The target was the UPF0235 protein SLG_03290 from Alphaproteobacteria, with this sequence: MPVRRDGADLMLAVRLTPRAARERIGSTFADAHGQRWLQVSVTAPPDKGRANAALIALLARRLRLPQSSILLETGDTNRLKRLRLTGADPGAEESLRDIAGQERSTA

The starting binder was an antibody Fv: VH: QVQLVQSGAEVKKPGASVKVSCKAFGYTFTSYLIHWVRQAPGQGLEWVGWIVADNGNTNYAQKFQGRVTMTRDTSISTAYMELSRLRSDDTAVYYCARVKSSTLFFDIWGQGTMVTVSS VL: DIQMTQSPSSVSASVGDRVTIACRASESISSELNWYQQRPGKAPQLLIYAASNLESGVPSRFSGSGSGTDFTLTINSLQPEDFATYYCQQEYKLPRTFGGGTKLEIK

Computed backbone of the complex, before any changes:
Amino acid sequence: MPVRRDGADLMLAVRLTPRAARERIGSTFADAHGQRWLQVSVTAPPDKGRANAALIALLARRLRLPQSSILLETGDTNRLKRLRLTGADPGAEESLRDIAGQERSTA
Amino acid sequence: QVQLVQSGAEVKKPGASVKVSCKAFGYTFTSYLIHWVRQAPGQGLEWVGWIVADNGNTNYAQKFQGRVTMTRDTSISTAYMELSRLRSDDTAVYYCARVKSSTLFFDIWGQGTMVTVSS
Amino acid sequence: DIQMTQSPSSVSASVGDRVTIACRASESISSELNWYQQRPGKAPQLLIYAASNLESGVPSRFSGSGSGTDFTLTINSLQPEDFATYYCQQEYKLPRTFGGGTKLEIK
């Protein structure tokens, strides 16, 4: 599960693909260390935080959260990012866990 | 013009508290975080924590947990940092700096507030 | 916490010189490193974000490089206004941590 609780907040691990043909929230995968990552694609370029802003906007729309409640915590220029969702209500938590619980099928 | 303006210098005795203000001008205050960073005389920079201006959520460095409280008043675009049970090694210039939620760098800094803690 | 080590702690140089300042992280931080300049009596100012990207308005004589644990700030052809203290800062995880600083002094 790429989602964990940190006090009153939720942490989300994302692998972001910038400059994609379309925006998409994809499946979850495990890396070599067992950490799980939600795959997300945005059309925005990676520079000056534009891909990060597009990621935040996409998640805010999907989860029905204010953009101001979704913070980049790590990974400004790294495709592997951690986001903090501050003050997420139980409905948003359920939606996030449902989205993030969709793991990649075996090839 | 975008700027952060901080309250004036403070002189405090050990055991007291200090509250530093940071007023934002020239941008939408609730679209950013305010971070606090301090610098002891002749020393480097130390991160204290952040507050989300919109919702008031905070994160403090472990060293300051239990002694620092960060608040804000969105009606006057002002963030506050209060540090309690002051010690002589809390003597420092305290800076506020803003960060957009989609980035991790401190693009605009306040001018700093000198807090001196002495007997 | 990620410890950031800068070297040298001070350097004496003349106008027109080339100076290189090193920053080492205690663990890999990818390219999540920022550089700040602090003139005496002033607040720090952002020079470089994400290891190598110049902030708007920063002269091209400044450059940054590195990834992983080893990073450098280079100043080509020093100008009088470049005599200041320089700090690196990691943005890879919380708490945000800074290098101890490198004081660049006129020879």

The site centred on the target strand from Ile70 to Thr74 and the following loop, Gly75 to Asn78. Around them lay Ser68, the helix residues Asn52 and Ala53, and Arg84 and Thr86 on another strand. Binder residues carry H: or L: for the heavy or light chain, target residues have no prefix, and numbering is sequential along each chain. All structures and binding outcomes here were computational estimates, and none was measured.

The first candidate was H:Ser102Val, in CDR-H3, where the serine lay against Asn52 and Ala53 and hydrogen-bonded to Asn52 through its backbone. Computed binding went down relative to the start. The variant could not be placed reliably on the target, so it is only an inference that a branched, wholly nonpolar side chain suited this spot by the helix poorly.

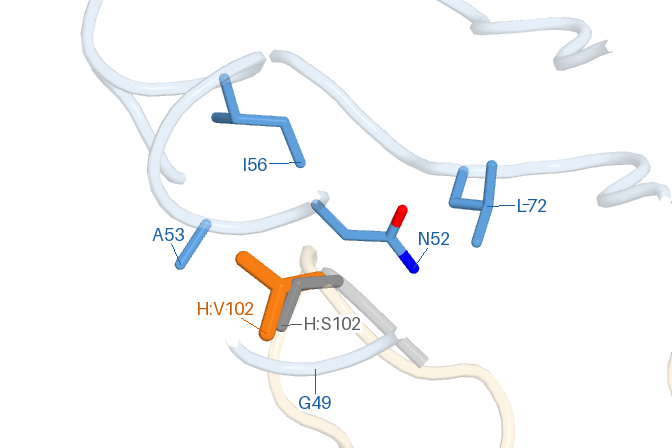
H:Ser102Val is shown with the old side chain in gray, the new one in orange, and target residues including Asn52, Ala53 and Ile56 in blue. Only one of the repeated predictions is pictured each time, with dashes for its possible hydrogen bonds; the description keeps to bonds found in a majority of the models.

In the same loop, H:Leu104Phe replaced a leucine that rested on Leu72, Glu73, Thr74 and Asp76. Predicted affinity decreased, and no trustworthy model of the complex emerged. A flat, rigid ring may have fitted badly where the target strand ran into its loop.

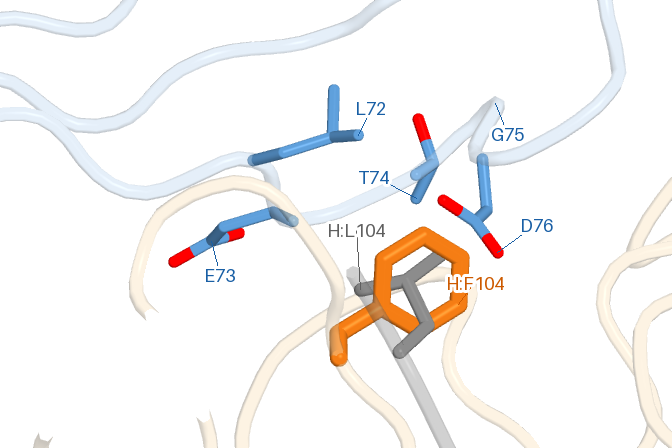
H:Leu104Phe is shown beside the target stretch from Leu72 to Asp76.

H:Leu104Ile presented that same stretch with an isomer of the leucine. This also lowered computed binding and left the new contacts uncertain. Since size and hydrophobicity hardly changed, the likely difficulty was shape: isoleucine branches one carbon nearer the backbone.

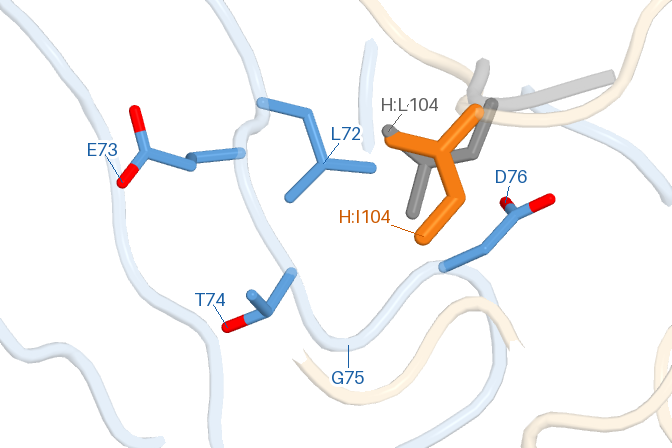
H:Leu104Ile is shown with target Leu72, Glu73, Thr74 and Asp76.

Next, H:Leu104Trp put the largest side chain where the leucine had met the strand and Asp76. The result was a decrease in predicted affinity. There was no dependable structure to inspect, but the indole plausibly needed more room than was available.

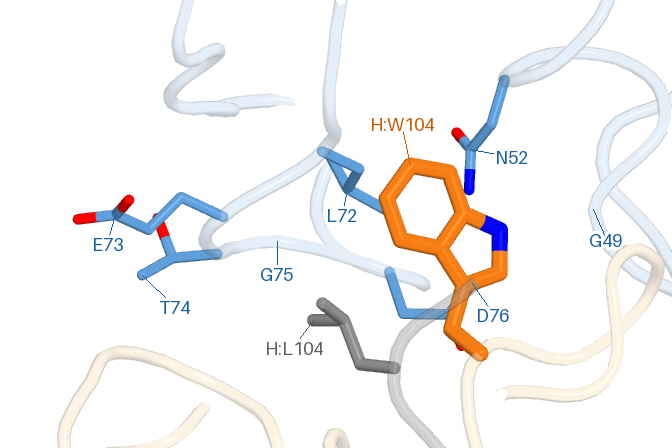
H:Leu104Trp is laid onto the earlier design's pose, near target Gly49, Asn52 and Leu72 to Asp76.

In CDR-H2, H:Trp50Ala removed a ring that contacted both Leu71 and Arg84. Computed binding fell, and the binding geometry was unresolved. Tryptophan can cover a leucine and the long stem of an arginine at once, which a methyl group presumably could not do.

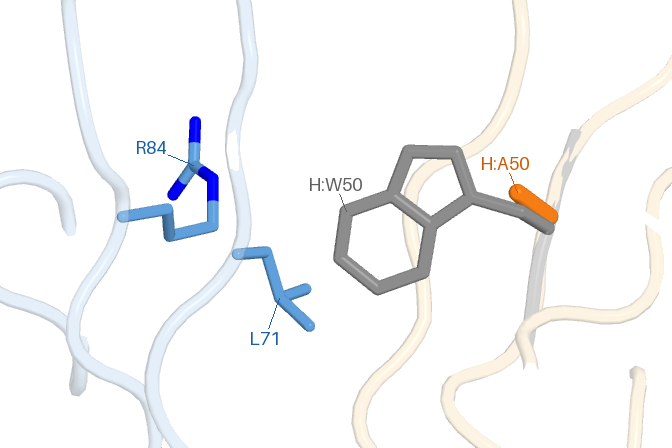
H:Trp50Ala is superimposed on the earlier design's pose, with target Leu71 and Arg84.

H:Leu104His exchanged the leucine lying along Leu72 to Thr74 and Asp76 for a polar ring. Predicted affinity decreased, again without a reliable placement, so the start remained the best design so far. Burying imidazole can be costly, though the simplest reading of all four swaps here was a preference for leucine's shape.

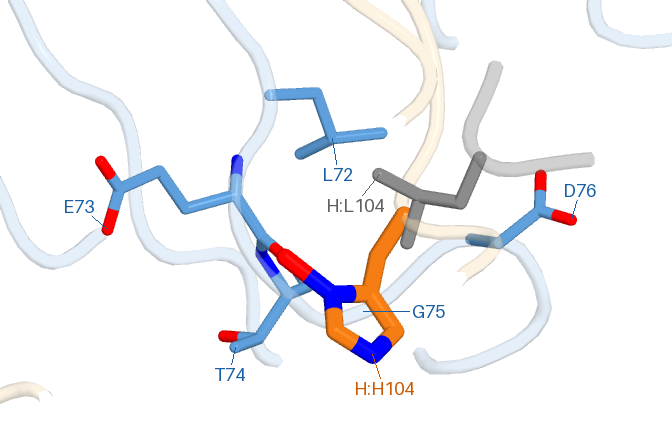
H:Leu104His is shown against target residues Leu72 to Asp76.

H:Ser101Pro altered a CDR-H3 residue that touched Leu71 and shared a main-chain hydrogen bond with Leu72. Computed binding went up sharply, and this became the best design so far. Proline kept both interactions, while the hydrogen bond from H:Asn57 to Thr86 dropped out, so the contacts did not explain the gain. Proline restricts its own backbone while leaving its carbonyl free to accept a hydrogen bond, and it may have held the loop ready to pair with the target strand.

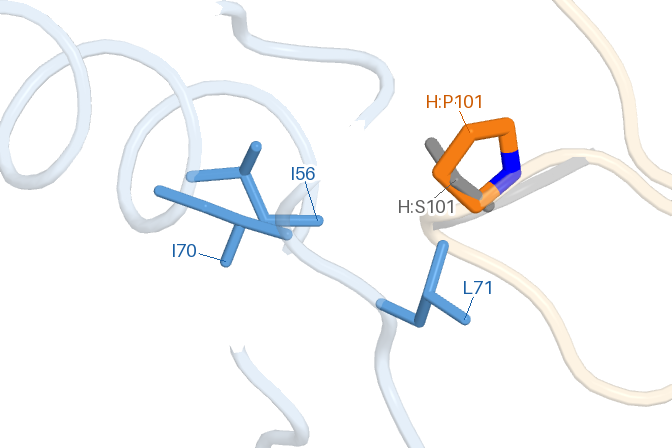
H:Ser101Pro is shown with target Ile56, Ile70 and Leu71.

With the proline carried forward, L:Ser30Asp changed a CDR-L1 serine that only grazed Asn78. Predicted affinity was about the same, and the swap was not kept. The aspartate hydrogen-bonded to Asn78, and L:Glu32 gained a bond to the Thr77 backbone. However, L:Glu32 also came up against the like-charged Asp76, and L:Ala50 lost contact with Thr77, so gains and costs may have cancelled.

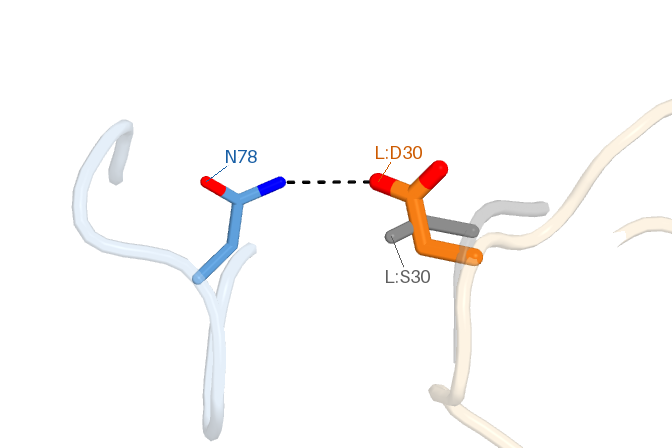
L:Ser30Asp is shown next to target Asn78.

In CDR-L3, L:Glu91Thr replaced a glutamate whose negative charge sat close to that of Asp76. A large increase in predicted affinity followed, and the threonine joined H:Pro101 in the best design so far. It made only glancing contact with Glu73 and Thr74, while L:Glu32 gained a hydrogen bond to the Gly75 backbone. Relief of repulsion at this acidic patch probably contributed.

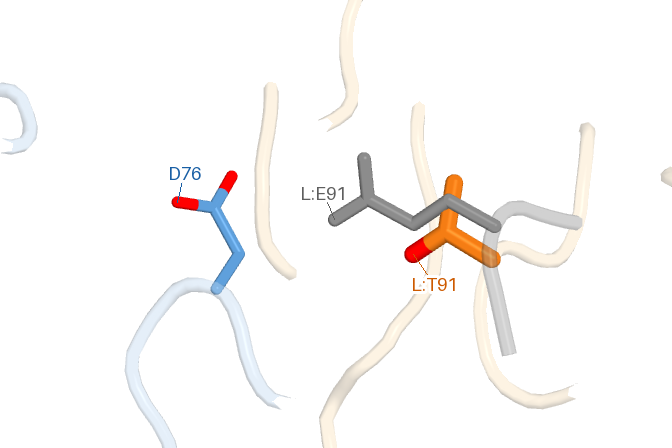
L:Glu91Thr is shown with target Asp76.

L:Thr91Gly then removed the side chain from that residue at the fringe of Glu73 and Thr74. Computed binding went down steeply, so threonine stayed. Glycine just brushed Glu73, and H:Asn55 lost its hydrogen bond to Thr86, although new packing appeared elsewhere on Ser68, Thr74 and Thr86. Glycine is uncharged too, so avoiding repulsion could not be the whole story. Threonine may also have filled space or steadied a loop that glycine left too flexible.

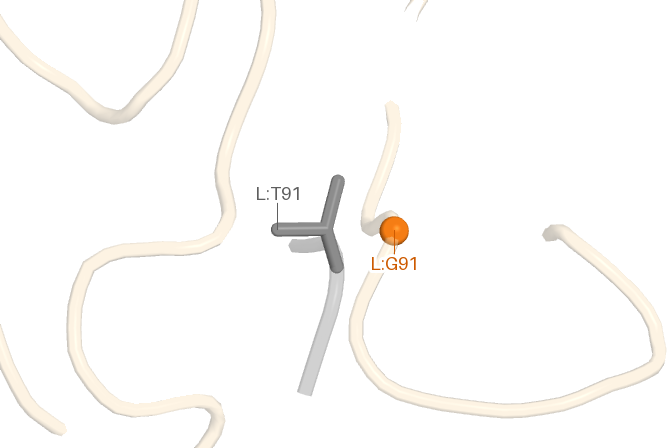
L:Thr91Gly is shown with no target residue near enough to be drawn.

Further along CDR-L3, L:Arg96Thr shortened an arginine that hydrogen-bonded to the backbone of Glu73. Predicted affinity decreased greatly. Threonine made no lasting contact with the target, and an added contact between H:Trp50 and Thr86 did not compensate. The arginine likely supplied both the reach for that bond and a positive charge beside an acidic surface.

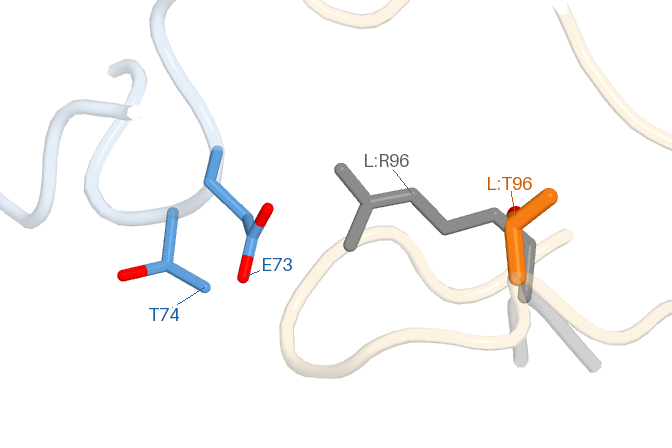
L:Arg96Thr is shown with target Glu73 and Thr74.

The candidate L:Glu32Phe changed a CDR-L1 glutamate that, in the best design so far, lay on Gly75 and hydrogen-bonded to the backbone of Gly75 and Asp76. Computed binding went down. The ring settled against Gly75 and Asn78, and the backbone of L:Thr91 gained a bond to Thr74, but L:Ala50 came away from Thr77. The target loop's backbone apparently favored a hydrogen-bond acceptor over nonpolar cover, even with Asp76 nearby.

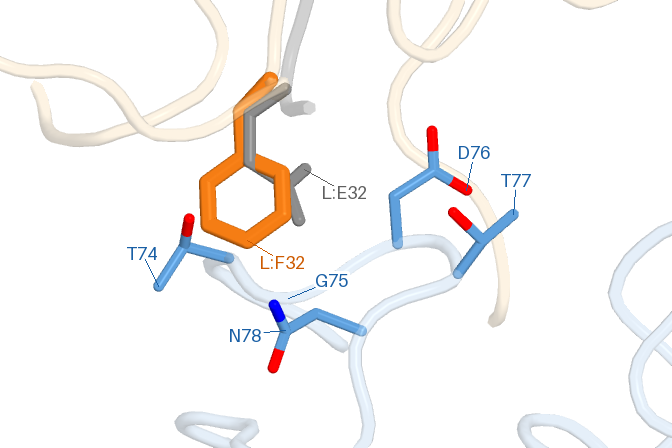
L:Glu32Phe is shown beside the target segment from Thr74 to Asn78.

Back in CDR-H3, H:Thr103Arg replaced a threonine that scarcely reached Gly49, Leu72 and Asp76. Predicted affinity increased, and the arginine was carried forward with H:Pro101 and L:Thr91. It formed a salt bridge with Asp76, hydrogen-bonded to the Lys48 backbone, and lay against both residues and Gly49. Elsewhere, the framework residue L:Tyr49 met Thr77, while L:Glu32 lost its packing on Gly75. The gain probably came from a long, positive side chain spanning a gap and pairing with the aspartate.

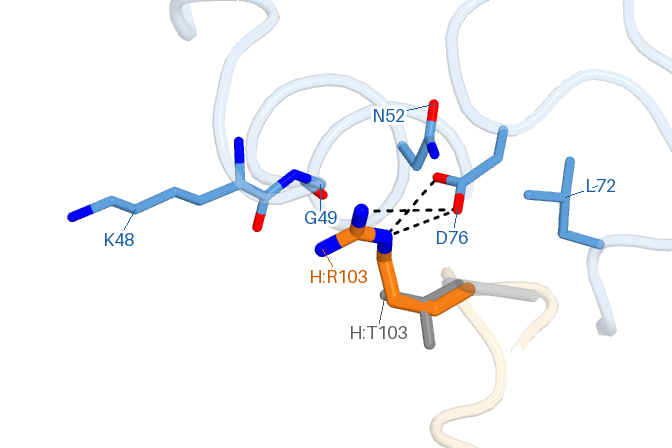
H:Thr103Arg is shown among target Lys48, Gly49, Asn52, Leu72 and Asp76.

L:Leu94Val trimmed a CDR-L3 leucine that leaned on Glu73. Computed binding was essentially unchanged, and leucine was retained. Valine made the same contact, suggesting that either aliphatic side chain offered enough surface.

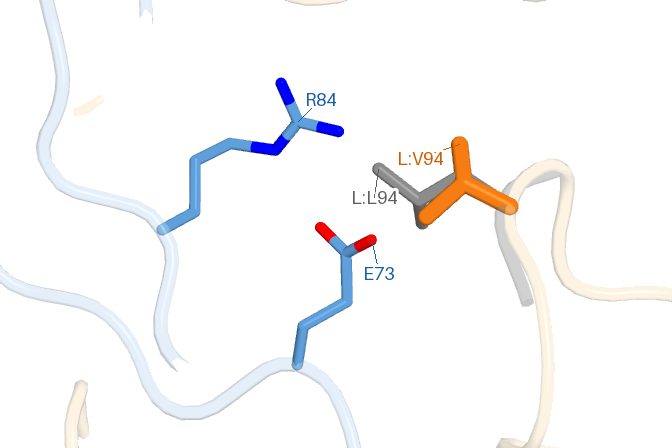
L:Leu94Val is shown with target Glu73 and Arg84.

H:Ser102Thr added a methyl group to the serine that sat against Asn52 and Ala53. Predicted affinity held about level, so serine stayed. Threonine preserved those contacts and the backbone bond to Asn52 and also reached Ile56, but H:Arg103 lost its bond to Lys48, perhaps an even trade. The contrast with the similarly shaped valine hinted that the hydroxyl mattered, though valine had been tried in a different background.

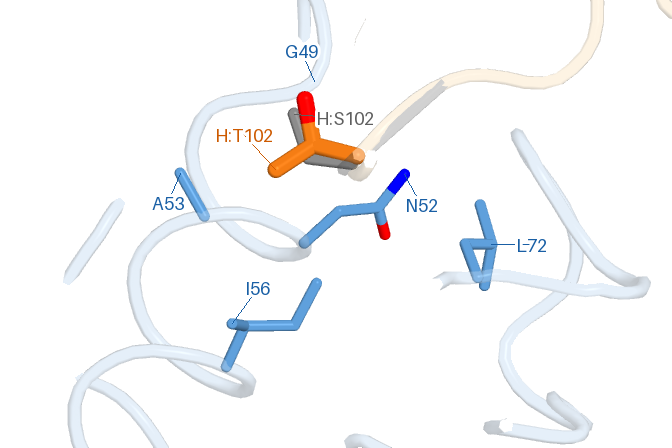
H:Ser102Thr is shown near target Asn52, Ala53 and Ile56.

The best design overall combined H:Ser101Pro, H:Thr103Arg and L:Glu91Thr, with a confidently modelled interface and a predicted affinity far above that of the start: VH: QVQLVQSGAEVKKPGASVKVSCKAFGYTFTSYLIHWVRQAPGQGLEWVGWIVADNGNTNYAQKFQGRVTMTRDTSISTAYMELSRLRSDDTAVYYCARVKPSRLFFDIWGQGTMVTVSS VL: DIQMTQSPSSVSASVGDRVTIACRASESISSELNWYQQRPGKAPQLLIYAASNLESGVPSRFSGSGSGTDFTLTINSLQPEDFATYYCQQTYKLPRTFGGGTKLEIK

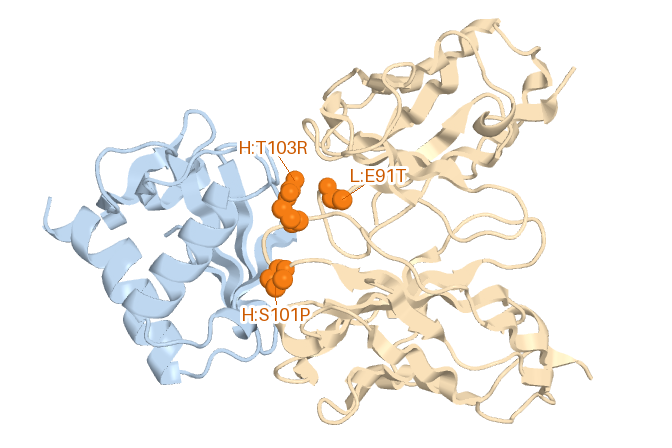
The whole final complex is shown with the target in pale blue, the binder in pale orange, and the side chains that differ from the start as orange spheres.

Taken together, the predictions favored a binder that fitted the strand around Leu71 closely. That meant proline at H:101 pairing with the Leu72 backbone, leucine at H:104, and a broad tryptophan ring at H:50 over Leu71 and Arg84. H:Leu33 and H:Val52 also covered Leu71, and H:Asp54 and H:Asn57 hydrogen-bonded to Ser68 and Thr86, although none of these was varied. Against the helix, a small hydroxyl-bearing residue suited H:102.

Around Glu73 and Asp76, the predictions favored arginines at L:96 and H:103, a neutral threonine at L:91, and a glutamate at L:32 to accept hydrogen bonds from the target loop. L:30 and L:94 each tolerated the swap tried. The predictions argued against rings or isoleucine at H:104, valine at H:102, glutamate or glycine at L:91, phenylalanine at L:32, and cutting back H:Trp50 or L:Arg96.